Shaping an antibody against a Bacillus DUF1934 protein

The target is a DUF1934 domain-containing protein from Bacillus, possibly a single domain of it.

Target sequence: MMKNGVPVQIHVHNVIQQGDDQNVIEFWTTGYYSTKDGATYIQYEEEHDFGHVKSLLKWTENELYIMRSGAVKMRQRFIEQQQTISNYETQYGTFRLATLTKSLGISTNQTDNRGTLKVHYDLNIGEEKHVHTLTIEYKEEQS

The starting design is an antibody Fv: VH: DVQLQESGPGLVKPSQSLSLTCTVTGYSVTIGDVLNWIRQFPGNKLEWMGYIVLKKYTSYNPSLKSRISITRDTSKNQFFLQLNSVTTEDTATYYCAITDIYFEYWGQGTLVTVSA VL: DIVLTQSPTIMSVSPGEKVTLTCSASSSVSSASFYWYQQKPGSSPKVWIYSTSNLASGVPARFSGSGSGTSYSLTISSMEAEDAASYFCLQHYKRIMTFGGGTKLELK

Folding the sequences together gives this model.
């Protein structure tokens, strides 16, 4: 269970560009870090004013999955310079996502249980293109 | 500073079409955003009319489905309501609203009177 | 076609009294997709409680929400003058949203 993992502090920062405009989604939370069978996992929860989302990140050296459930449901796969297809499920509809990962940067320190994930990607959905710069940082919570 | 502003004619004649524009400023609409039209009748009852997500994923109140169309222009950060074949019973204050898991914003509303 | 019924249409309450507003659904609805809105004269509605029991930002702690299935309520532990407003329930099922008819809460 992820609750048996290492407690971490997590910072999520996502810059989303659409045309000339941009939005920033940013929050801090806590979660759990673990490793298993050559993959690293982070699980955290997002409590927002109008929805609760459980997020699970899984990565290896060359591949990142972001899985979200709750107010939305999504399994997004990031592989540098490749397009992947996923569904984004909400109570308002299900939308097909085409994710083109332009860069995937993973910088970790397993000795200190900390790291940074950076994903720059194009999201094509419903004939729209949204450009994402997603940064996720985690660091072991000291008690 | 996110703002929604409804605009359009305040008076419409019976049997014509009602057309409204919602202009969003201070925020660019994203994948998780639901773009709604809601109206409030003179007796204060609220009616959800419909929504659009992205360019083409719509859901409409069944009572309005034969008469309503919701569309958007992503380049102008706007979305639109068209209600055809109006009657005096369509007299209401019309609101636009954006809903997602992070926030919900409403416009101030615009009164549309349907009268001969 | 889910119908939400709020009764009474108008409720008058003295300052300091406990208030319970009810909303009944014609069939079972998801508590995750059940909302309360507050509206004051001259203003647009504001979400007050989301997912049955979560207070929206800035909502005083004297408010609470509960319910499941076909029966939902909004409670004010001690009525304040600023709580006088109209309250609407809303539910979302299969991409269709339905408002209740509203209860106007007045200060006696």

Every structure here is a computer model, and every gain or loss is a computed estimate, not a measurement. Residues marked HC or LC belong to the binder's heavy or light chain, and all others to the target. Numbering runs sequentially along each chain.

At the start, HC CDR-H1 and CDR-H2 lie against target Phe95, Ile125 and their neighbours. HC CDR-H3 and the LC framework meet the stretch from Glu47 to Phe50, while both chains gather around the loop carrying Gln91 and Tyr92.

1. The first variant pairs HC p.Asp100Phe with LC p.Tyr50Met. HC Asp100, in CDR-H3, grazes Phe50, while framework residue LC Tyr50 hydrogen-bonds to Glu47 and the His48 backbone and leans on Asp49 and Phe50. With both replacements in place, predicted binding falls. No reliable pose emerges, and either change could be responsible.

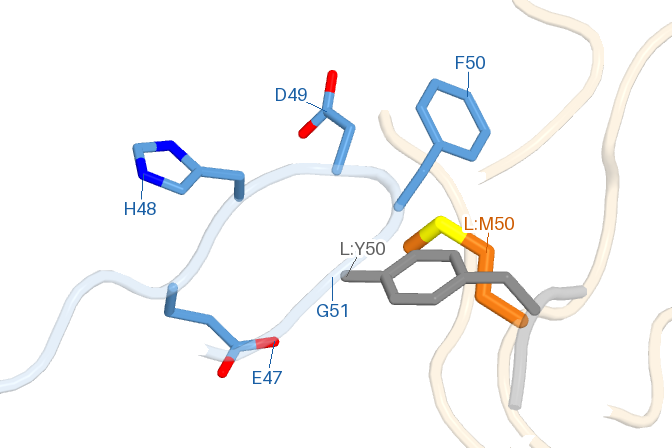
LC p.Tyr50Met overlaid on the earlier pose near target Glu47 to Gly51, with the old side chain gray, the new one orange and the target's residues blue. In every panel, a dashed line is a polar contact in that particular model; the text follows the consensus of the predictions, so the two can differ.

2. HC p.Ser28Glu and HC p.Tyr51Trp join LC p.Tyr50Phe, which removes that tyrosine's hydroxyl. HC Ser28 in CDR-H1 touches Asp21, and HC Tyr51 in CDR-H2 rests on Tyr92 and hydrogen-bonds to its backbone. In this binder, the trio is predicted to reduce binding. The pose is uncertain, though repulsion between the new glutamate and Asp21 is one possibility.

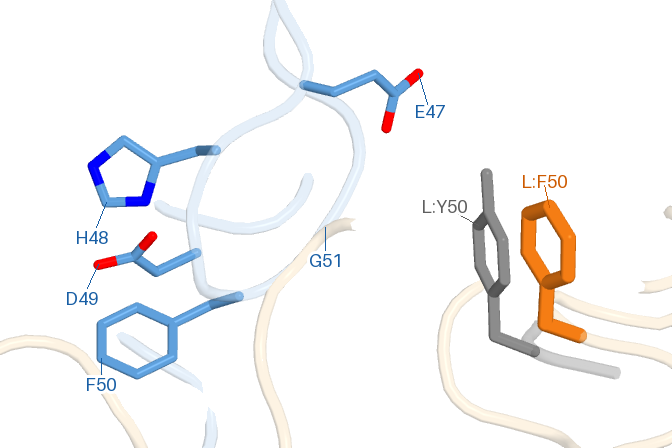
LC p.Tyr50Phe beside target Glu47, His48, Asp49 and Phe50.

3. HC p.Tyr102Glu swaps out a CDR-H3 ring that sits against His48. The computed consequence for complex formation is a loss. The model cannot place the variant firmly, but glutamate probably covers His48 poorly and brings negative charge to an already acidic stretch.

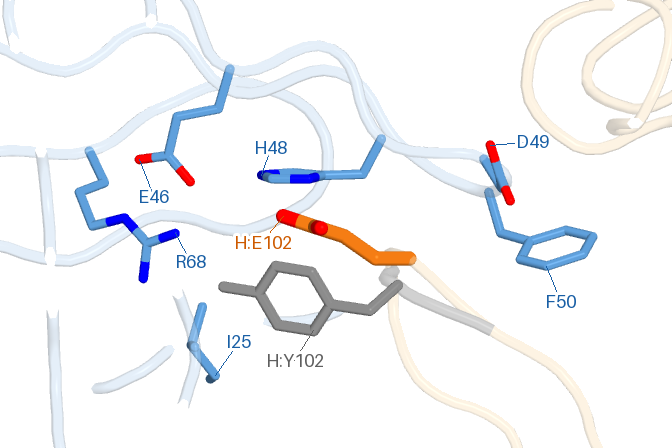
HC p.Tyr102Glu overlaid on the earlier pose near target Glu46, His48 and Arg68.

4. CDR-H2 receives HC p.Tyr51Asp, p.Val53Met and p.Lys55Arg. The original residues meet Tyr92, Phe95 and Glu128 respectively, the lysine hydrogen-bonding through its backbone. With these in place, modelled binding drops. No dependable pose results. Losing the ring beside Tyr92 may hurt, but the effects cannot be separated.

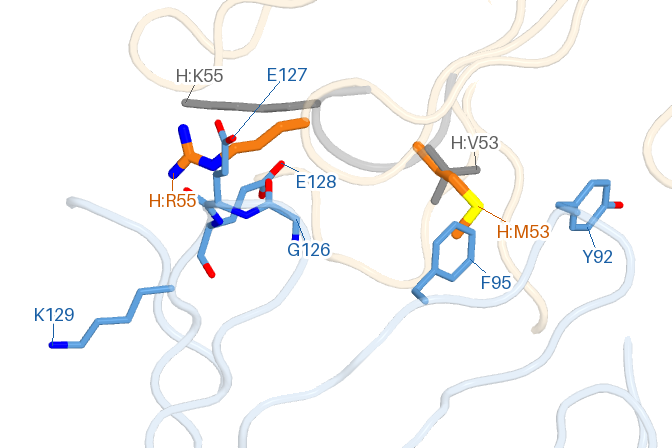
HC p.Lys55Arg and p.Val53Met overlaid on the earlier pose near target Phe95, Glu127 and Glu128.

5. HC p.Glu104Tyr alters a CDR-H3 residue lying against Phe50. This replacement is expected to weaken binding. The pose is unresolved, and the contacts offer no explanation, since an aromatic neighbour might seem to suit phenylalanine.

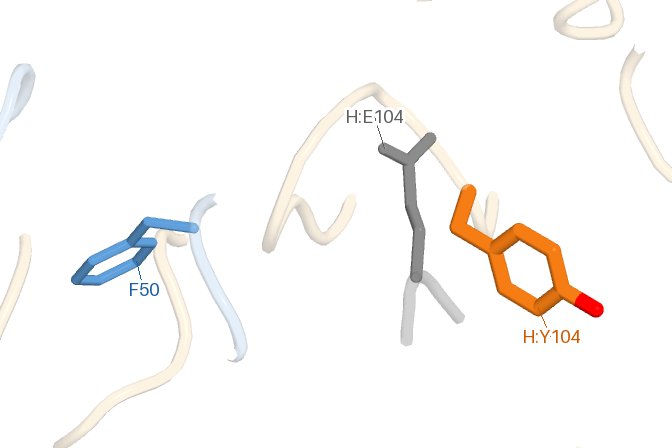
HC p.Glu104Tyr next to target Phe50.

6. HC p.Leu54Lys and p.Lys55Leu come with LC p.Ser57His. HC Leu54 nestles against Phe95, Ile125 and Glu128, HC Lys55 also meets Glu128, and LC Ser57 in CDR-L2 brushes Asp49. The predicted result is a weaker complex. Without a trustworthy pose, one can only suspect that lysine's charge sits badly beside the oily Phe95 and Ile125.

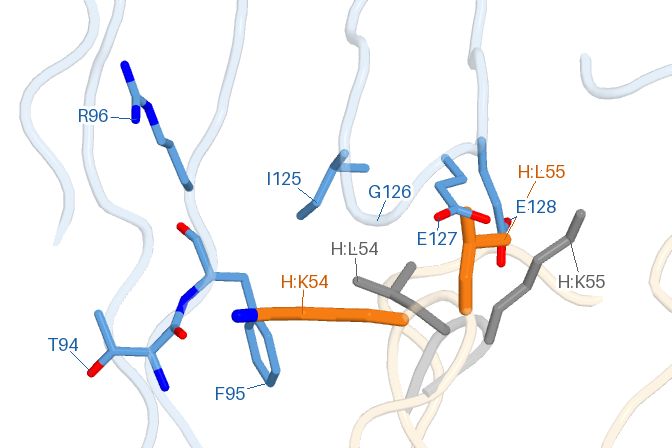
HC p.Leu54Lys and p.Lys55Leu overlaid on the earlier pose near target Phe95, Ile125 and Glu128.

7. This variant carries HC p.Ser28Ala, HC p.Thr99Leu and LC p.Ser33Leu. HC Ser28 touches Asp21, HC Thr99 in CDR-H3 skims Tyr92, and LC Ser33 in CDR-L1 hydrogen-bonds to Gln91. With all three in place, predicted binding declines. The placement is unclear. Each replacement removes a hydroxyl, and losing the bond to Gln91 may contribute.

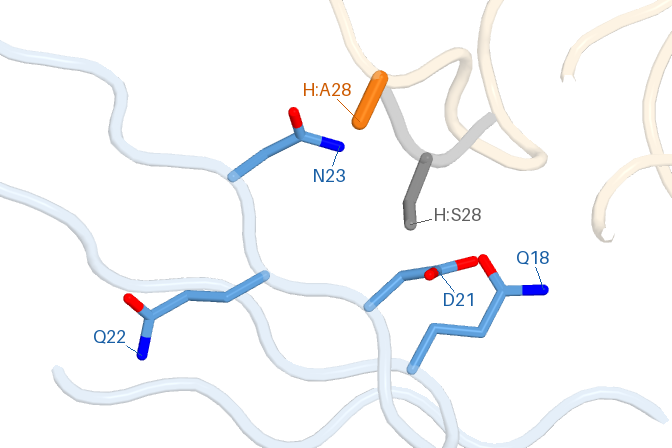
HC p.Ser28Ala near target Gln18, Asp21, Gln22 and Asn23.

8. Next come HC p.Tyr51Pro, p.Thr99Trp and p.Ile101Val. The first two sites face Tyr92, while HC Ile101 in CDR-H3 touches His48 and bonds backbone to backbone with Phe50. Together they are predicted to reduce binding. No convincing pose appears. Proline might distort CDR-H2, or tryptophan might crowd the interface.

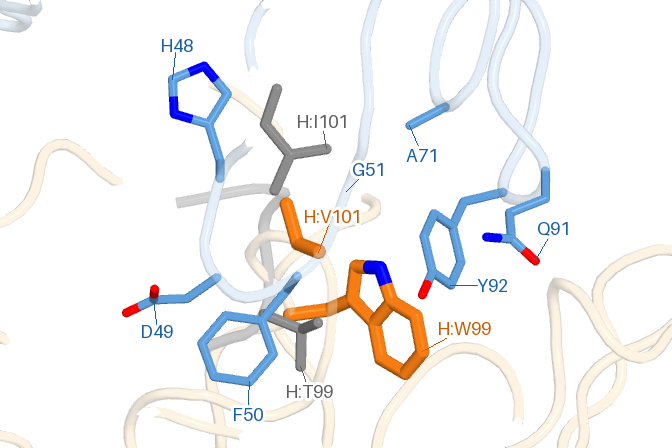
HC p.Ile101Val and p.Thr99Trp overlaid on the earlier pose near target His48, Phe50 and Tyr92.

9. HC p.Asp33Ser and p.Leu35Trp in CDR-H1 accompany HC p.Lys56Tyr in CDR-H2. None of the old residues keeps steady contact with the target. The computed effect is a gain, and this variant becomes the running best. HC Tyr56 lies against Glu127 and hydrogen-bonds to it. Elsewhere, HC Ser28 bonds to the Gln22 backbone and HC Ile31 reaches Leu97. HC Ser33 and Trp35 make no lasting contact, so any help from them is probably indirect, perhaps through loop shape.

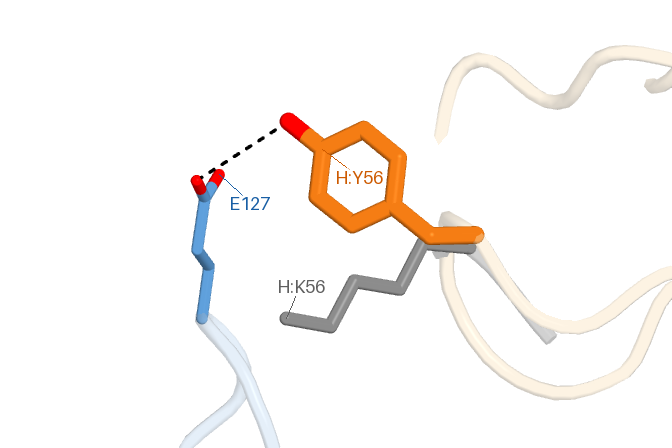
HC p.Lys56Tyr beside target Glu127.

10. HC p.Val29Thr and p.Thr30Pro in CDR-H1 join HC p.Ile101Leu. HC Val29 rests on His130, HC Thr30 grazes Asn23 and His130, and HC Ile101 touches His48 and Gly51. With these in place, predicted binding rises, giving a new running best. HC Thr29 hydrogen-bonds to Gln18 and, through its backbone, to His130, while HC Pro30 brushes Ile16 and Asn23. HC Leu101 keeps the backbone bond with Phe50 and extends to Val53. HC Ser28 switches its backbone partner from Gln22 to Ile16, and HC Tyr51 loses its bond to Tyr92. Added polar contacts, a stiffer loop and leucine's reach could all contribute.

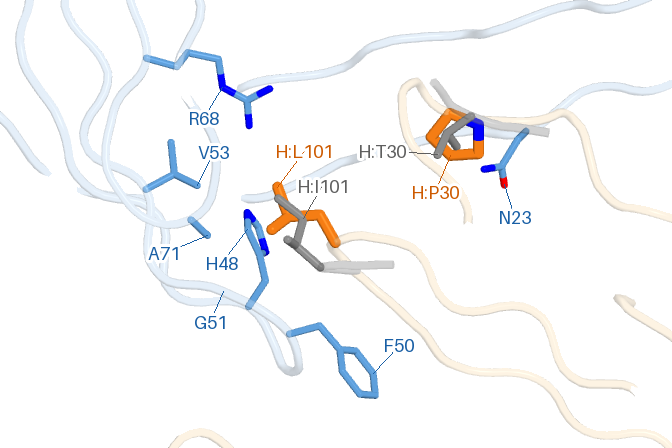
HC p.Ile101Leu and p.Thr30Pro with target Asn23, His48, Phe50 and Val53.

11. HC p.Val53Ala and p.Asp100Tyr come with the reversion HC p.Leu101Ile. HC Val53 touches Phe95, HC Asp100 skims Phe50, and HC Leu101 spans His48, Gly51 and Val53. In this binder, the combination is predicted to reduce binding sharply. The pose is unreliable. Alanine may leave a gap beside Phe95, and a ring at HC position 100 again appears in a weaker variant, though never alone.

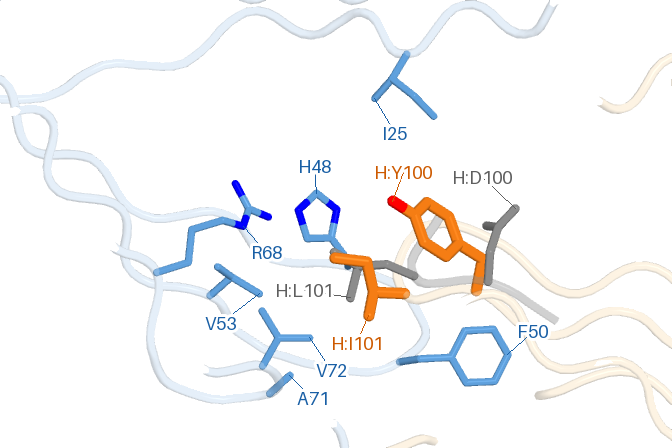
HC p.Leu101Ile and p.Asp100Tyr near target His48, Phe50 and Val53.

12. HC p.Ile31Arg changes a CDR-H1 residue now tucked against Tyr88, Leu97 and Leu123. The modelled consequence is a large loss. No firm pose is found, but a long, charged side chain probably cannot settle into this hydrophobic patch.

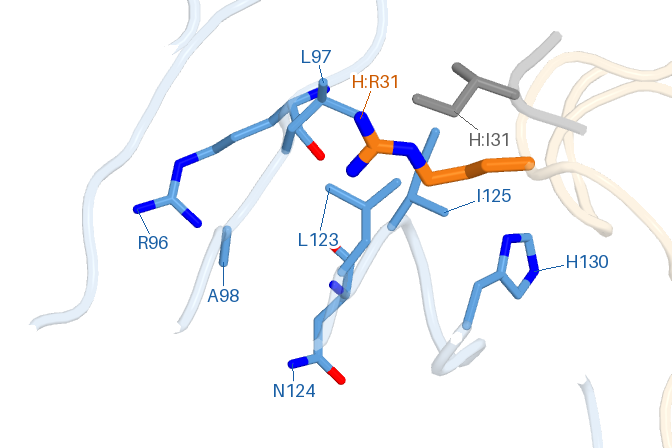
HC p.Ile31Arg overlaid on the earlier pose near target Leu97, Leu123 and Ile125.

13. HC p.Tyr51Arg is paired with LC p.Tyr35Phe in CDR-L1. These tyrosines rest on Tyr92 and Phe50 respectively. With both replaced, predicted binding falls steeply. The model offers no secure placement. Trading a ring for a charge is the more drastic change, but the missing LC hydroxyl could also matter.

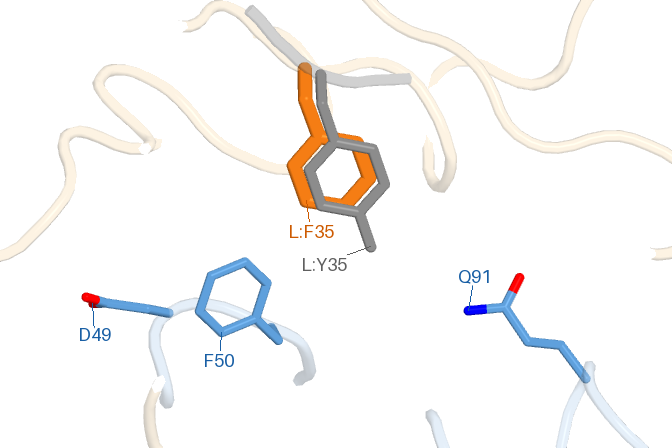
LC p.Tyr35Phe near target Asp49, Phe50 and Gln91.

14. LC p.Tyr50Ala trims the framework tyrosine that hydrogen-bonds to Glu47 and the His48 backbone and touches Asp49. This replacement is predicted to boost binding, and it joins the running best. Alanine keeps only the Asp49 contact, and LC Ser33 loses its bond to Gln91, so the contacts do not explain the gain. Less bulk may let the target's loop settle better. Methionine and phenylalanine, tried here earlier, are both larger, but they came with other replacements.

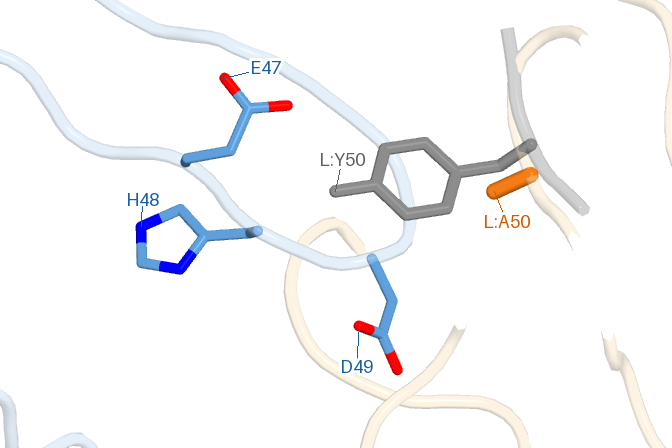
LC p.Tyr50Ala beside target Glu47, His48 and Asp49.

15. HC p.Gly32Leu in CDR-H1 accompanies HC p.Val53Ile. The glycine only skirts Tyr88 and Tyr92, and the valine touches Phe95. The computed result is a large gain, making this the running best. HC Leu32 presses against Tyr88 and Phe95, and HC Ile53 bridges Tyr92 and Phe95. The HC Pro30 backbone bonds to His132 and LC Ser33 regains Gln91, although HC Ser28 and Thr29 give up some hydrogen bonds. Together, the larger side chains probably fill space among the target's aromatic rings.

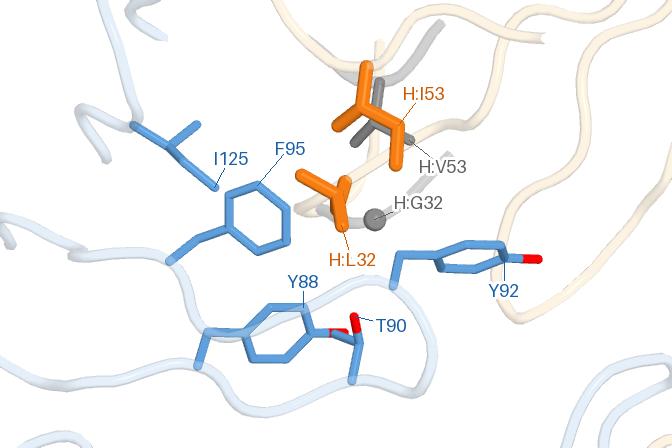
HC p.Gly32Leu and p.Val53Ile among target Tyr88, Tyr92 and Phe95.

The best design overall combines variants 9, 10, 14 and 15. Its modelled interface is confident, and its predicted binding is far better than the starting design's.

Final sequence: VH: DVQLQESGPGLVKPSQSLSLTCTVTGYSTPILSVWNWIRQFPGNKLEWMGYIILKYYTSYNPSLKSRISITRDTSKNQFFLQLNSVTTEDTATYYCAITDLYFEYWGQGTLVTVSA VL: DIVLTQSPTIMSVSPGEKVTLTCSASSSVSSASFYWYQQKPGSSPKVWIASTSNLASGVPARFSGSGSGTSYSLTISSMEAEDAASYFCLQHYKRIMTFGGGTKLELK

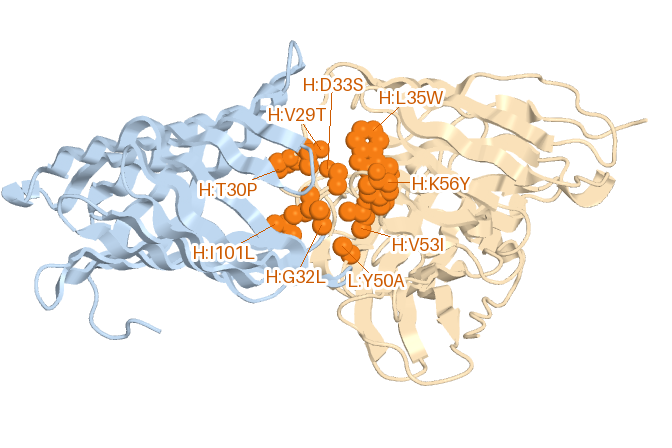
The whole final complex, with the target pale blue, the binder pale orange and side chains that differ from the start as orange spheres.

The predictions favor hydrophobic coverage of target Tyr88, Tyr92, Phe95, Leu123 and Ile125. HC Ile31, Leu32, Ile53 and Leu54 supply aliphatic side chains, and HC Tyr51 sets a ring against Tyr92. Around His48 and Phe50, they favor HC Leu101 with its backbone hydrogen bond, an aromatic HC Tyr102, the original HC Glu104 and a small residue at LC position 50.

Polar partners complete the modelled interface. HC Ser28 bonds to Ile16 and Asn23, LC Ser33 and His92 to Gln91, and LC Asn54 and Ser57 to Glu47 and Asp49. HC Lys55 and Arg72 form salt bridges with Glu127 and Glu128.

The clearest things to avoid, each tested alone, are arginine at HC position 31, glutamate at 102 and tyrosine at 104. Replacing HC Tyr51 or putting a ring at HC position 100 also looks unfavorable in the predictions, though that evidence comes only from combined replacements.